# Designing a minibinder against the surface composition regulator

One phenylalanine stands out at the binding site of the surface composition regulator from Enterobacterales: both helices of a 74-residue minibinder converge on it. Every structure and binding outcome described here comes from computation, not from experiment.

Target sequence: MGEAELMALKNFDFLARSFARMRAQGHKVDVAAITGNMTDAQRAWFCERFQRYCEQAQCAREQEKKLAAQQNSKVQGSSELEEESA

Starting binder: MSEEELREIVNFIRNWIEEIKAMPPEEKKRLAKALKNILEAILKFLREDPDVDEEIYEEFIELLRDVEEIIASA

Backbone model:
């Protein structure tokens, strides 16, 4: 009983991550539909994990934007465009 | 979603279905219903994404059928 319950939590964690990636890509994710047949504990855990993965995906996207902007700023006085255009 | 990411999800759910089949009847039915909802949500995504390989779409359909059979028999 406890092992099957632990297995289900691990599996829901994987799916929460997968759905968070989908949401980060712009797809609608209907959490209520996904969690409709979960126990209250499983639903709460899934929603917490889903929210966390969504935040991580957004932070990663924002970090990539900052890094790209830093690279453009870094070469703004020198050669980024020269590398691109030749 | 890349084909690689979608294929990873298919393999994951296929393995999970086998685990569900081994569960006690009441838990088996509950988890199968939860997984059905998840598969329906994924299929809705795939219908909205024109770049999805038909073969992968059909694999998710097969998984949904497997889950529905578990629900009916549990």
């Amino acid at each position: 009983m406890g092992e099957a319950e632990l297995m289900a939590l691990k599996n829901f964690d994987f799916l929460a991550r997968s759905f968070a990636r989908m949401r980060a890509q712009g797809h609608k994710v209907d959490v209520a539909a996904i969690t409709g047949n979960m126990t209250d504990a499983q639903r709460a855990w899934f929603c917490e994990r889903f929210q966390r993965y969504c935040e991580q995906a957004q932070c990663a996207r924002e970090q990539e934007k900052k890094l790209a902007a830093q690279q453009n700023s870094k070469v703004q006085g020198s050669s980024e465009l020269e590398e691109e255009s030749a | 979603m890349s084909e690689e990411e979608l294929r990873e999800i298919v393999n994951f759910i296929r393995n999970w279905i086998e685990e569900i089949k081994a569960m006690p009847p009441e838990e088996k039915k509950r988890l199968a219903k939860a997984l059905k909802n998840i598969l329906e949500a994924i299929l809705k995504f795939l219908r909205e994404d024109p770049d999805v390989d038909e073969e992968i779409y059909e694999e998710f359909i097969e998984l949904l059928r497997d889950v529905e059979e578990i629900i009916a028999s549990a």

That phenylalanine is target F12, which forms a hydrophobic patch with L15 and F19. Binder helix 1 lays its own F12 and W16 across target N11 to L15, while helix 2 runs past the loop around target N37 and reaches M22 and H27. Each round makes replacements in the parent sequence, meaning the best design so far, and is compared with it.

## Round 1: K33R

Binding to the target under K33R is predicted to be preserved. On helix 2, arginine rests against target N37 just as lysine does, so the two long cationic side chains appear interchangeable. Binder M23 also picks up target A4, but the parent sequence is unchanged.

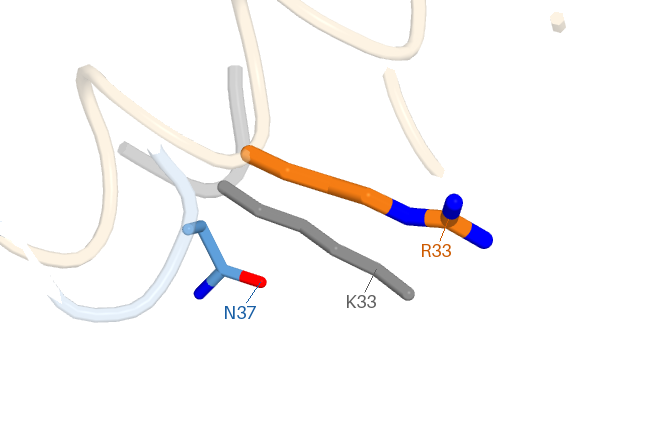
K33R beside target N37, with the old side chain in gray, the new one in orange and the target in blue. Here and below, any dashes link polar atoms that lie close in one sampled model; only those that persist from model to model count as bonds in the text.

## Round 2: E27D+K33R

E27D+K33R may leave the binder about as potent as the parent sequence in predicted binding. On helix 2, E27 only grazes target A4, whereas the shorter D27 settles against it, and R33 again meets target N37. Both replacements conserve charge, and neither is kept.

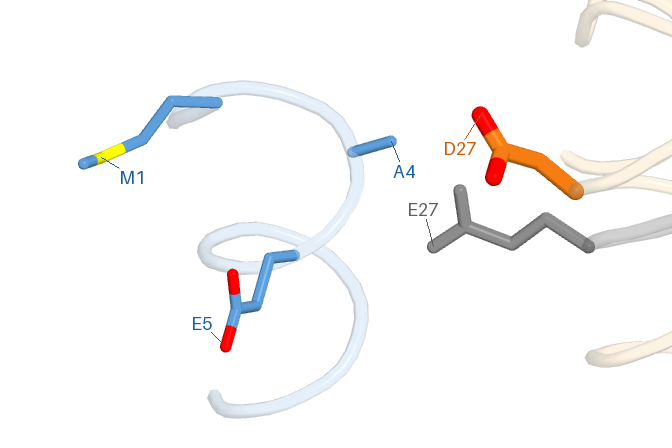
E27D with target M1, A4 and E5.

## Round 3: E8V+I9L+F12V

The E8V+I9L+F12V variant is expected to bind the target worse. In the parent sequence, all three helix 1 residues touch target F14, with I9 also reaching S18 and binder F12 reaching N11 and L15. The variant cannot be placed reliably on the target, so its contacts are unknown. Less cover for target F14 is a plausible cause, and the set is dropped.

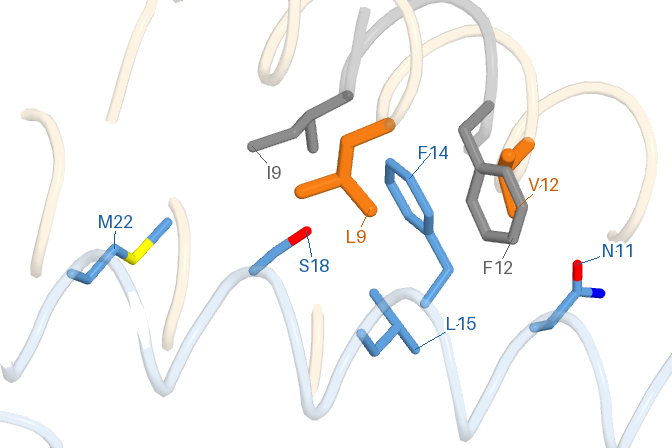
I9L and F12V with target N11, F14, L15, S18 and M22.

## Round 4: W16L+E19I+L31Q

Modelled binding under W16L+E19I+L31Q is impaired. Beforehand, binder W16 covers target N11, F12 and L15, E19 meets target M7, and L31 touches target A8 and F12. No dependable bound structure emerges afterwards. A smaller side chain at 16 and a polar one at 31 might leave target F12 poorly buried, but the effects cannot be separated. The parent sequence stays.

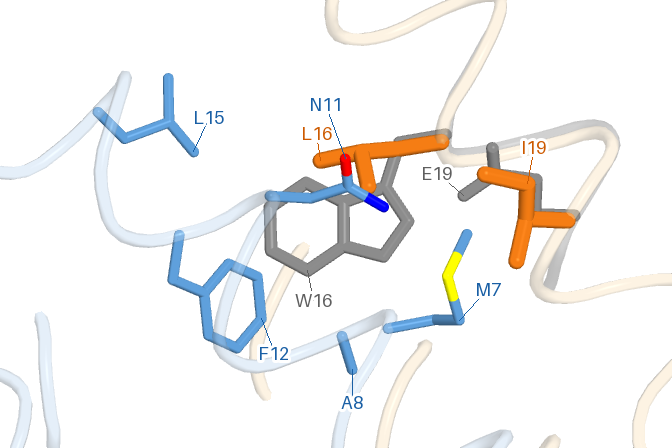
W16L and E19I with target M7, A8, N11, F12 and L15.

## Round 5: F45I

F45I is predicted to render the binder far more potent at binding the target than the parent sequence. Near the end of helix 2, F45 lies against target M22, H27 and K28. Isoleucine keeps M22 and H27 but trades K28 for F19 in the hydrophobic patch. Elsewhere, binder I13 gains target L15, W16 gains A8 and D49 gains H27, suggesting that the compact, branched side chain lets both helices seat more closely. F45I is carried forward.

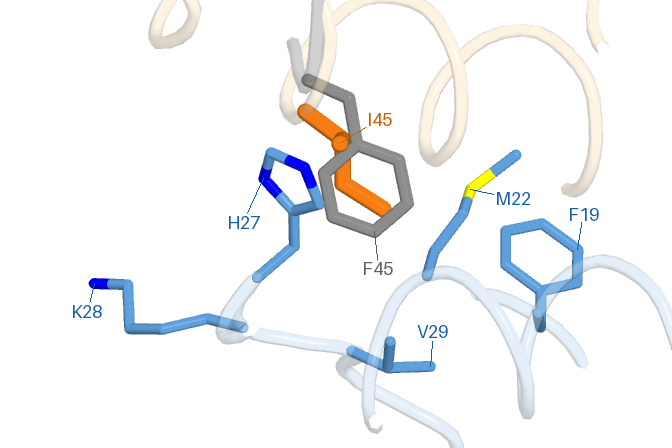
F45I with target F19, M22, H27, K28 and V29.

## Round 6: E5S

The E5S variant probably binds about equally, according to the model. Serine gives up the salt bridge between binder E5, on helix 1, and target R21, and binder I13 loses target L15. Neither contact seems essential, and salt bridges often add little where water competes for the charges. E5 is retained.

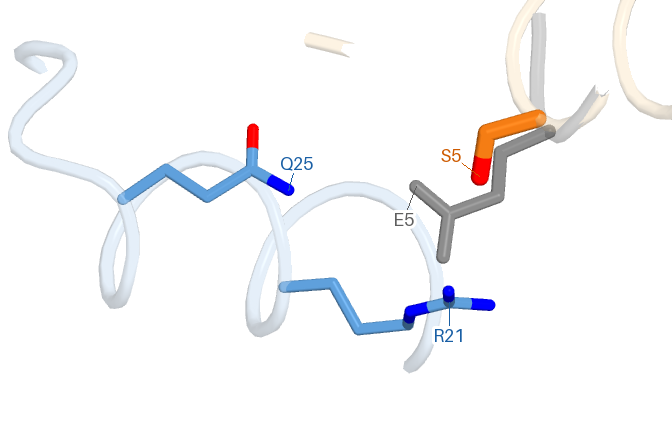
E5S with target R21 and Q25.

## Round 7: M1N+I38W+I45M

Computed binding under M1N+I38W+I45M is severely impaired. The binder's terminal M1 touches target M22 and Q25 and has a backbone hydrogen bond with Q25. N1 merely brushes Q25, although binder S2 now bonds to Q25 and H27. On helix 2, I38 sits on target F12, L15 and F19, whereas tryptophan leaves F19 and extends to target I34, M38 and F46. M45 keeps target F19 but exchanges M22 and H27 for V29.

Helix 1 also loses contacts with target F14 and L15. The bulky indole may be wedging the partners apart, though it is not tested alone. The set is discarded.

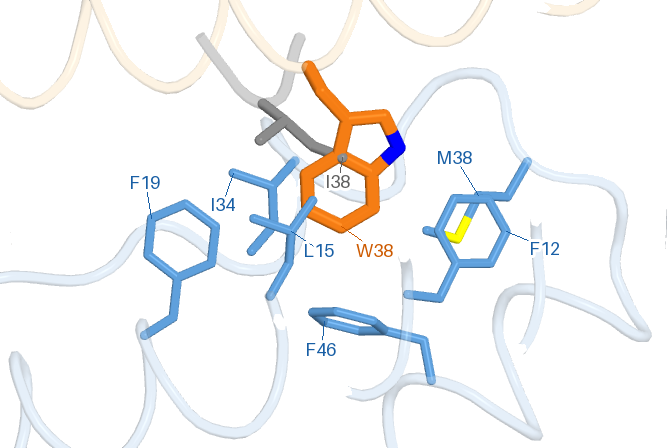
I38W with target F12, L15, F19, I34, M38 and F46.

## Round 8: A34I

A34I may make the binder less potent than the parent sequence, going by predicted binding. Binder A34, on helix 2, touches target N37, and isoleucine adds target F12 and M38. However, binder N37 loses its contact and hydrogen bond with target N37, and I13 loses target L15. The extra bulk seems to disturb the neighbouring polar fit, so alanine stays.

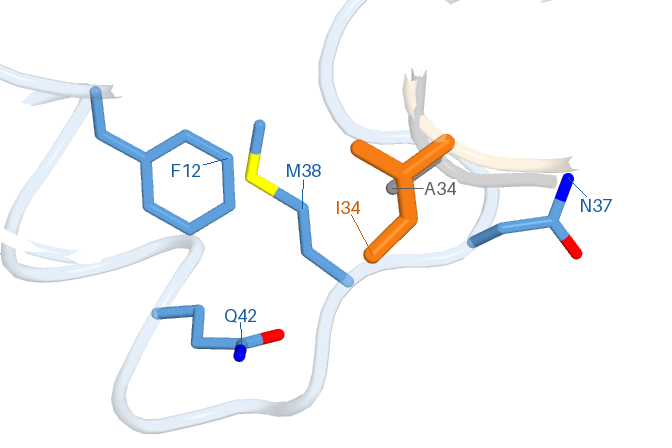
A34I with target F12, N37, M38 and Q42.

## Round 9: M1L+E19W

The M1L+E19W variant is predicted to bind worse. L1 retains target M22 and the backbone hydrogen bond with Q25, but no longer lies against Q25. W19 adds target A4 to the existing M7 contact, and binder R30 gains target T39. Meanwhile, binder W16 leaves target A8 and binder N37 loosens against target N37. These shifts may reflect the cost of accommodating tryptophan, but either replacement could be responsible. Neither is kept.

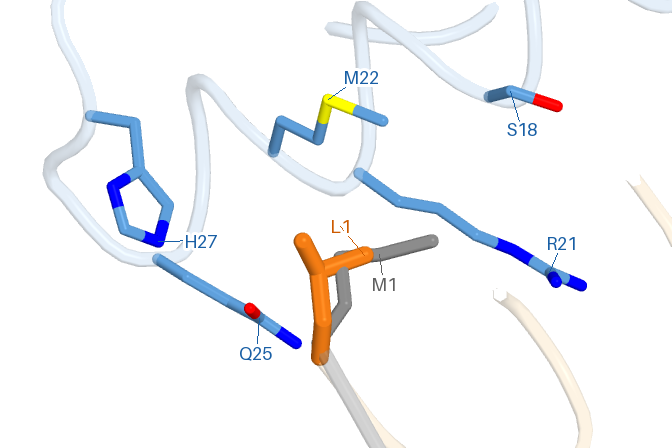
M1L with target S18, R21, M22, Q25 and H27.

## Round 10: A34N+N37M

Binding under A34N+N37M is expected to be impaired. N34 adds a hydrogen bond to target N37, which alanine only touches. Methionine at binder position 37 lies along target G36 and N37, giving up target I34 and asparagine's hydrogen bonds to the target A33 backbone and N37. Helix 1 gives up contacts with target A8 and L15, while binder M23 gains M7. The new hydrogen bond apparently cannot offset these losses, and the parent sequence stands.

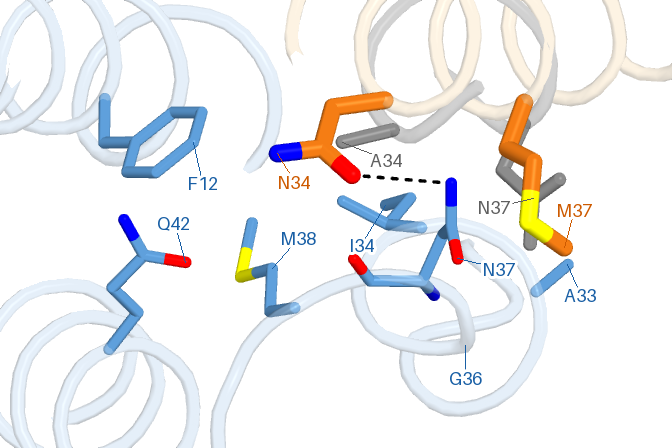
A34N and N37M with target F12, A33, I34, G36, N37, M38 and Q42.

## Round 11: E27D

E27D is predicted to leave the binder as potent at binding as the parent sequence. This time the glancing contact with target A4 disappears, and aspartate finds no stable partner. Together with round 2, this suggests that the length of the acid matters little at this edge of the site. E27 remains.

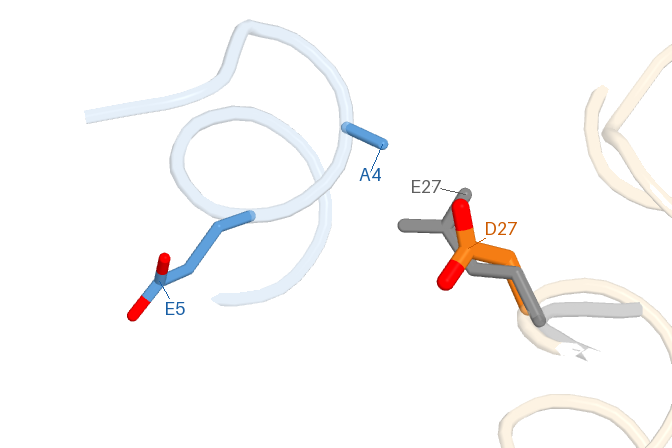
E27D with target A4 and E5.

## Round 12: L31F

The L31F variant is computed to bind about equally. In the parent sequence, L31 only skims target A8 and Q42. Phenylalanine makes firmer contact with A8, while binder I13 loses target L15. There appears to be room for a ring but no net benefit, and leucine is retained.

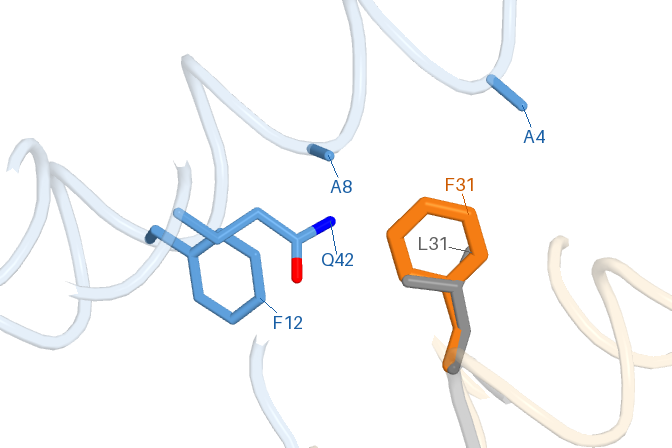
L31F with target A4, A8, F12 and Q42.

## Round 13: N15R+R30H

Predicted binding under N15R+R30H is improved. Binder position 15, on helix 1, has no lasting target contact with either side chain. On helix 2, R30 hardly reaches target N37 and T39, whereas H30 rests on M38 and hydrogen bonds to Q42. Binder L31 also regains target F12. Histidine offers both a flat ring and polar nitrogens, which suits this mixed surface and makes it the likelier contributor, although neither replacement is isolated. Both are carried forward.

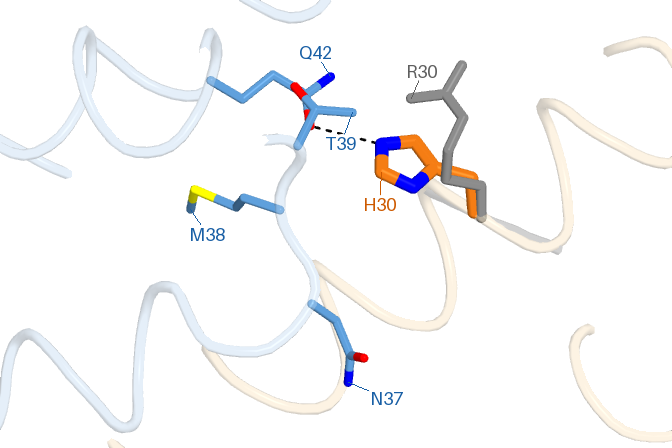
R30H with target N37, M38, T39 and Q42.

## Round 14: E19W+I38Y+A41M

E19W+I38Y+A41M may render the binder far less potent than the parent sequence in modelled binding. Beforehand, binder E19 lightly touches target M7 and N11, I38 covers target F12, L15 and F19, and A41 fits against target F19 and I34. The variant yields no trustworthy complex to inspect. All three side chains grow, so crowding is a reasonable guess, consistent with rounds 7 and 9. None is kept.

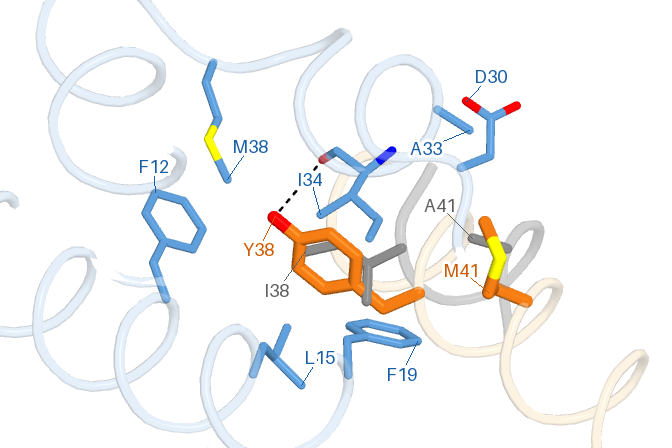
I38Y and A41M with target F12, L15, F19, D30, A33, I34 and M38.

## Round 15: F12W

The F12W variant probably binds worse, according to the prediction. Binder F12 lies against target N11, F14 and L15. Tryptophan keeps F14 and hydrogen bonds to N11 but loses L15, while binder I9 gains target F14 and E19 bonds to N11. These contacts do not clearly explain the decline, though the large, rigid indole may fit awkwardly. The parent sequence is unchanged.

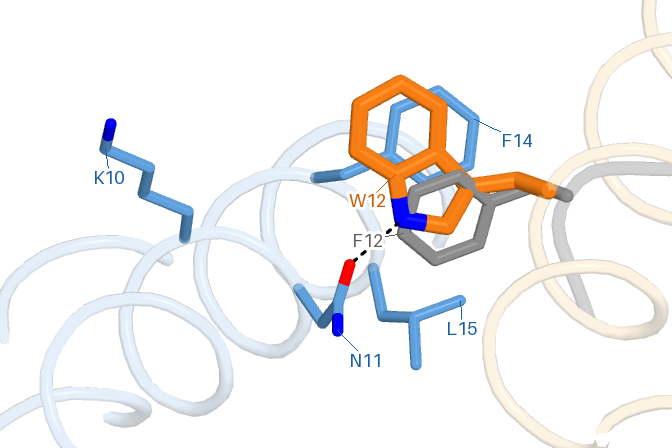
F12W with target K10, N11, F14 and L15.

## Round 16: M1P+F12R+W16F

Binding under M1P+F12R+W16F is predicted to be improved. P1 keeps target M22 and exchanges Q25 for H27, while binder E5 forms a hydrogen bond to Q25. R12 stays against target F14 and hydrogen bonds to N11 and the K10 backbone. F16 retains target A8, N11 and F12. Both positions let go of target L15, and binder A34 loses target F12.

As in round 15, binder I9 gains target F14 and E19 bonds to N11, so these gains alone cannot explain the result. Arginine's flexible stem may follow target F14 while its tip reaches polar partners, but the credit belongs to the set. All three replacements are kept.

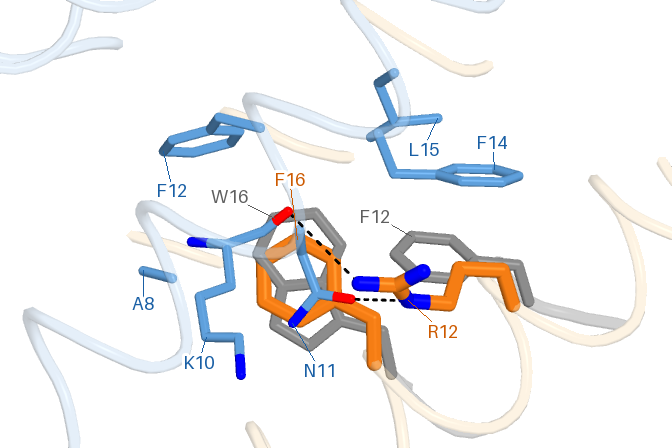
F12R and W16F with target A8, K10, N11, F12, F14 and L15.

## The resulting design: M1P+F12R+N15R+W16F+R30H+F45I

The round 16 variant is the best overall. It is predicted to bind far better than the starting binder, and its interface is modelled with confidence.

Final binder: PSEEELREIVNRIRRFIEEIKAMPPEEKKHLAKALKNILEAILKILREDPDVDEEIYEEFIELLRDVEEIIASA

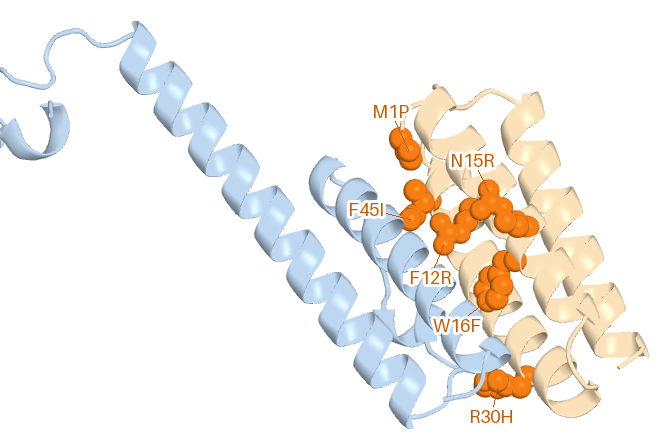
The whole final complex, with the target in pale blue, the binder in pale orange and side chains that differ from the start as orange spheres.

## What this target wants from a binder

The predictions favor compact aliphatic side chains over target F12, L15, F19 and M22, supplied by binder I13, I38, A41, I42 and I45. The clearest evidence is the large gain from isoleucine at 45. Beside the loop around target N37, they favor a small residue at binder 34 and a hydrogen-bonding asparagine at 37.

Around this core, the favored designs pair nonpolar contact with hydrogen bonds. Binder E8, I9 and R12 cover target F14, R12 and E19 bond to target N11, F16 meets target F12, H30 engages target M38 and Q42, and P1 meets target M22 and H27. Support for P1, R12, F16 and H30 comes only from combined replacements.

The predictions argue against tryptophan at binder 12 and isoleucine at 34. Less directly, they disfavor large aromatics at 19 or 38 and the sets that shrink 12 or 16 to an aliphatic residue. The replacements tried alone at 5, 27, 31 and 33 make little difference.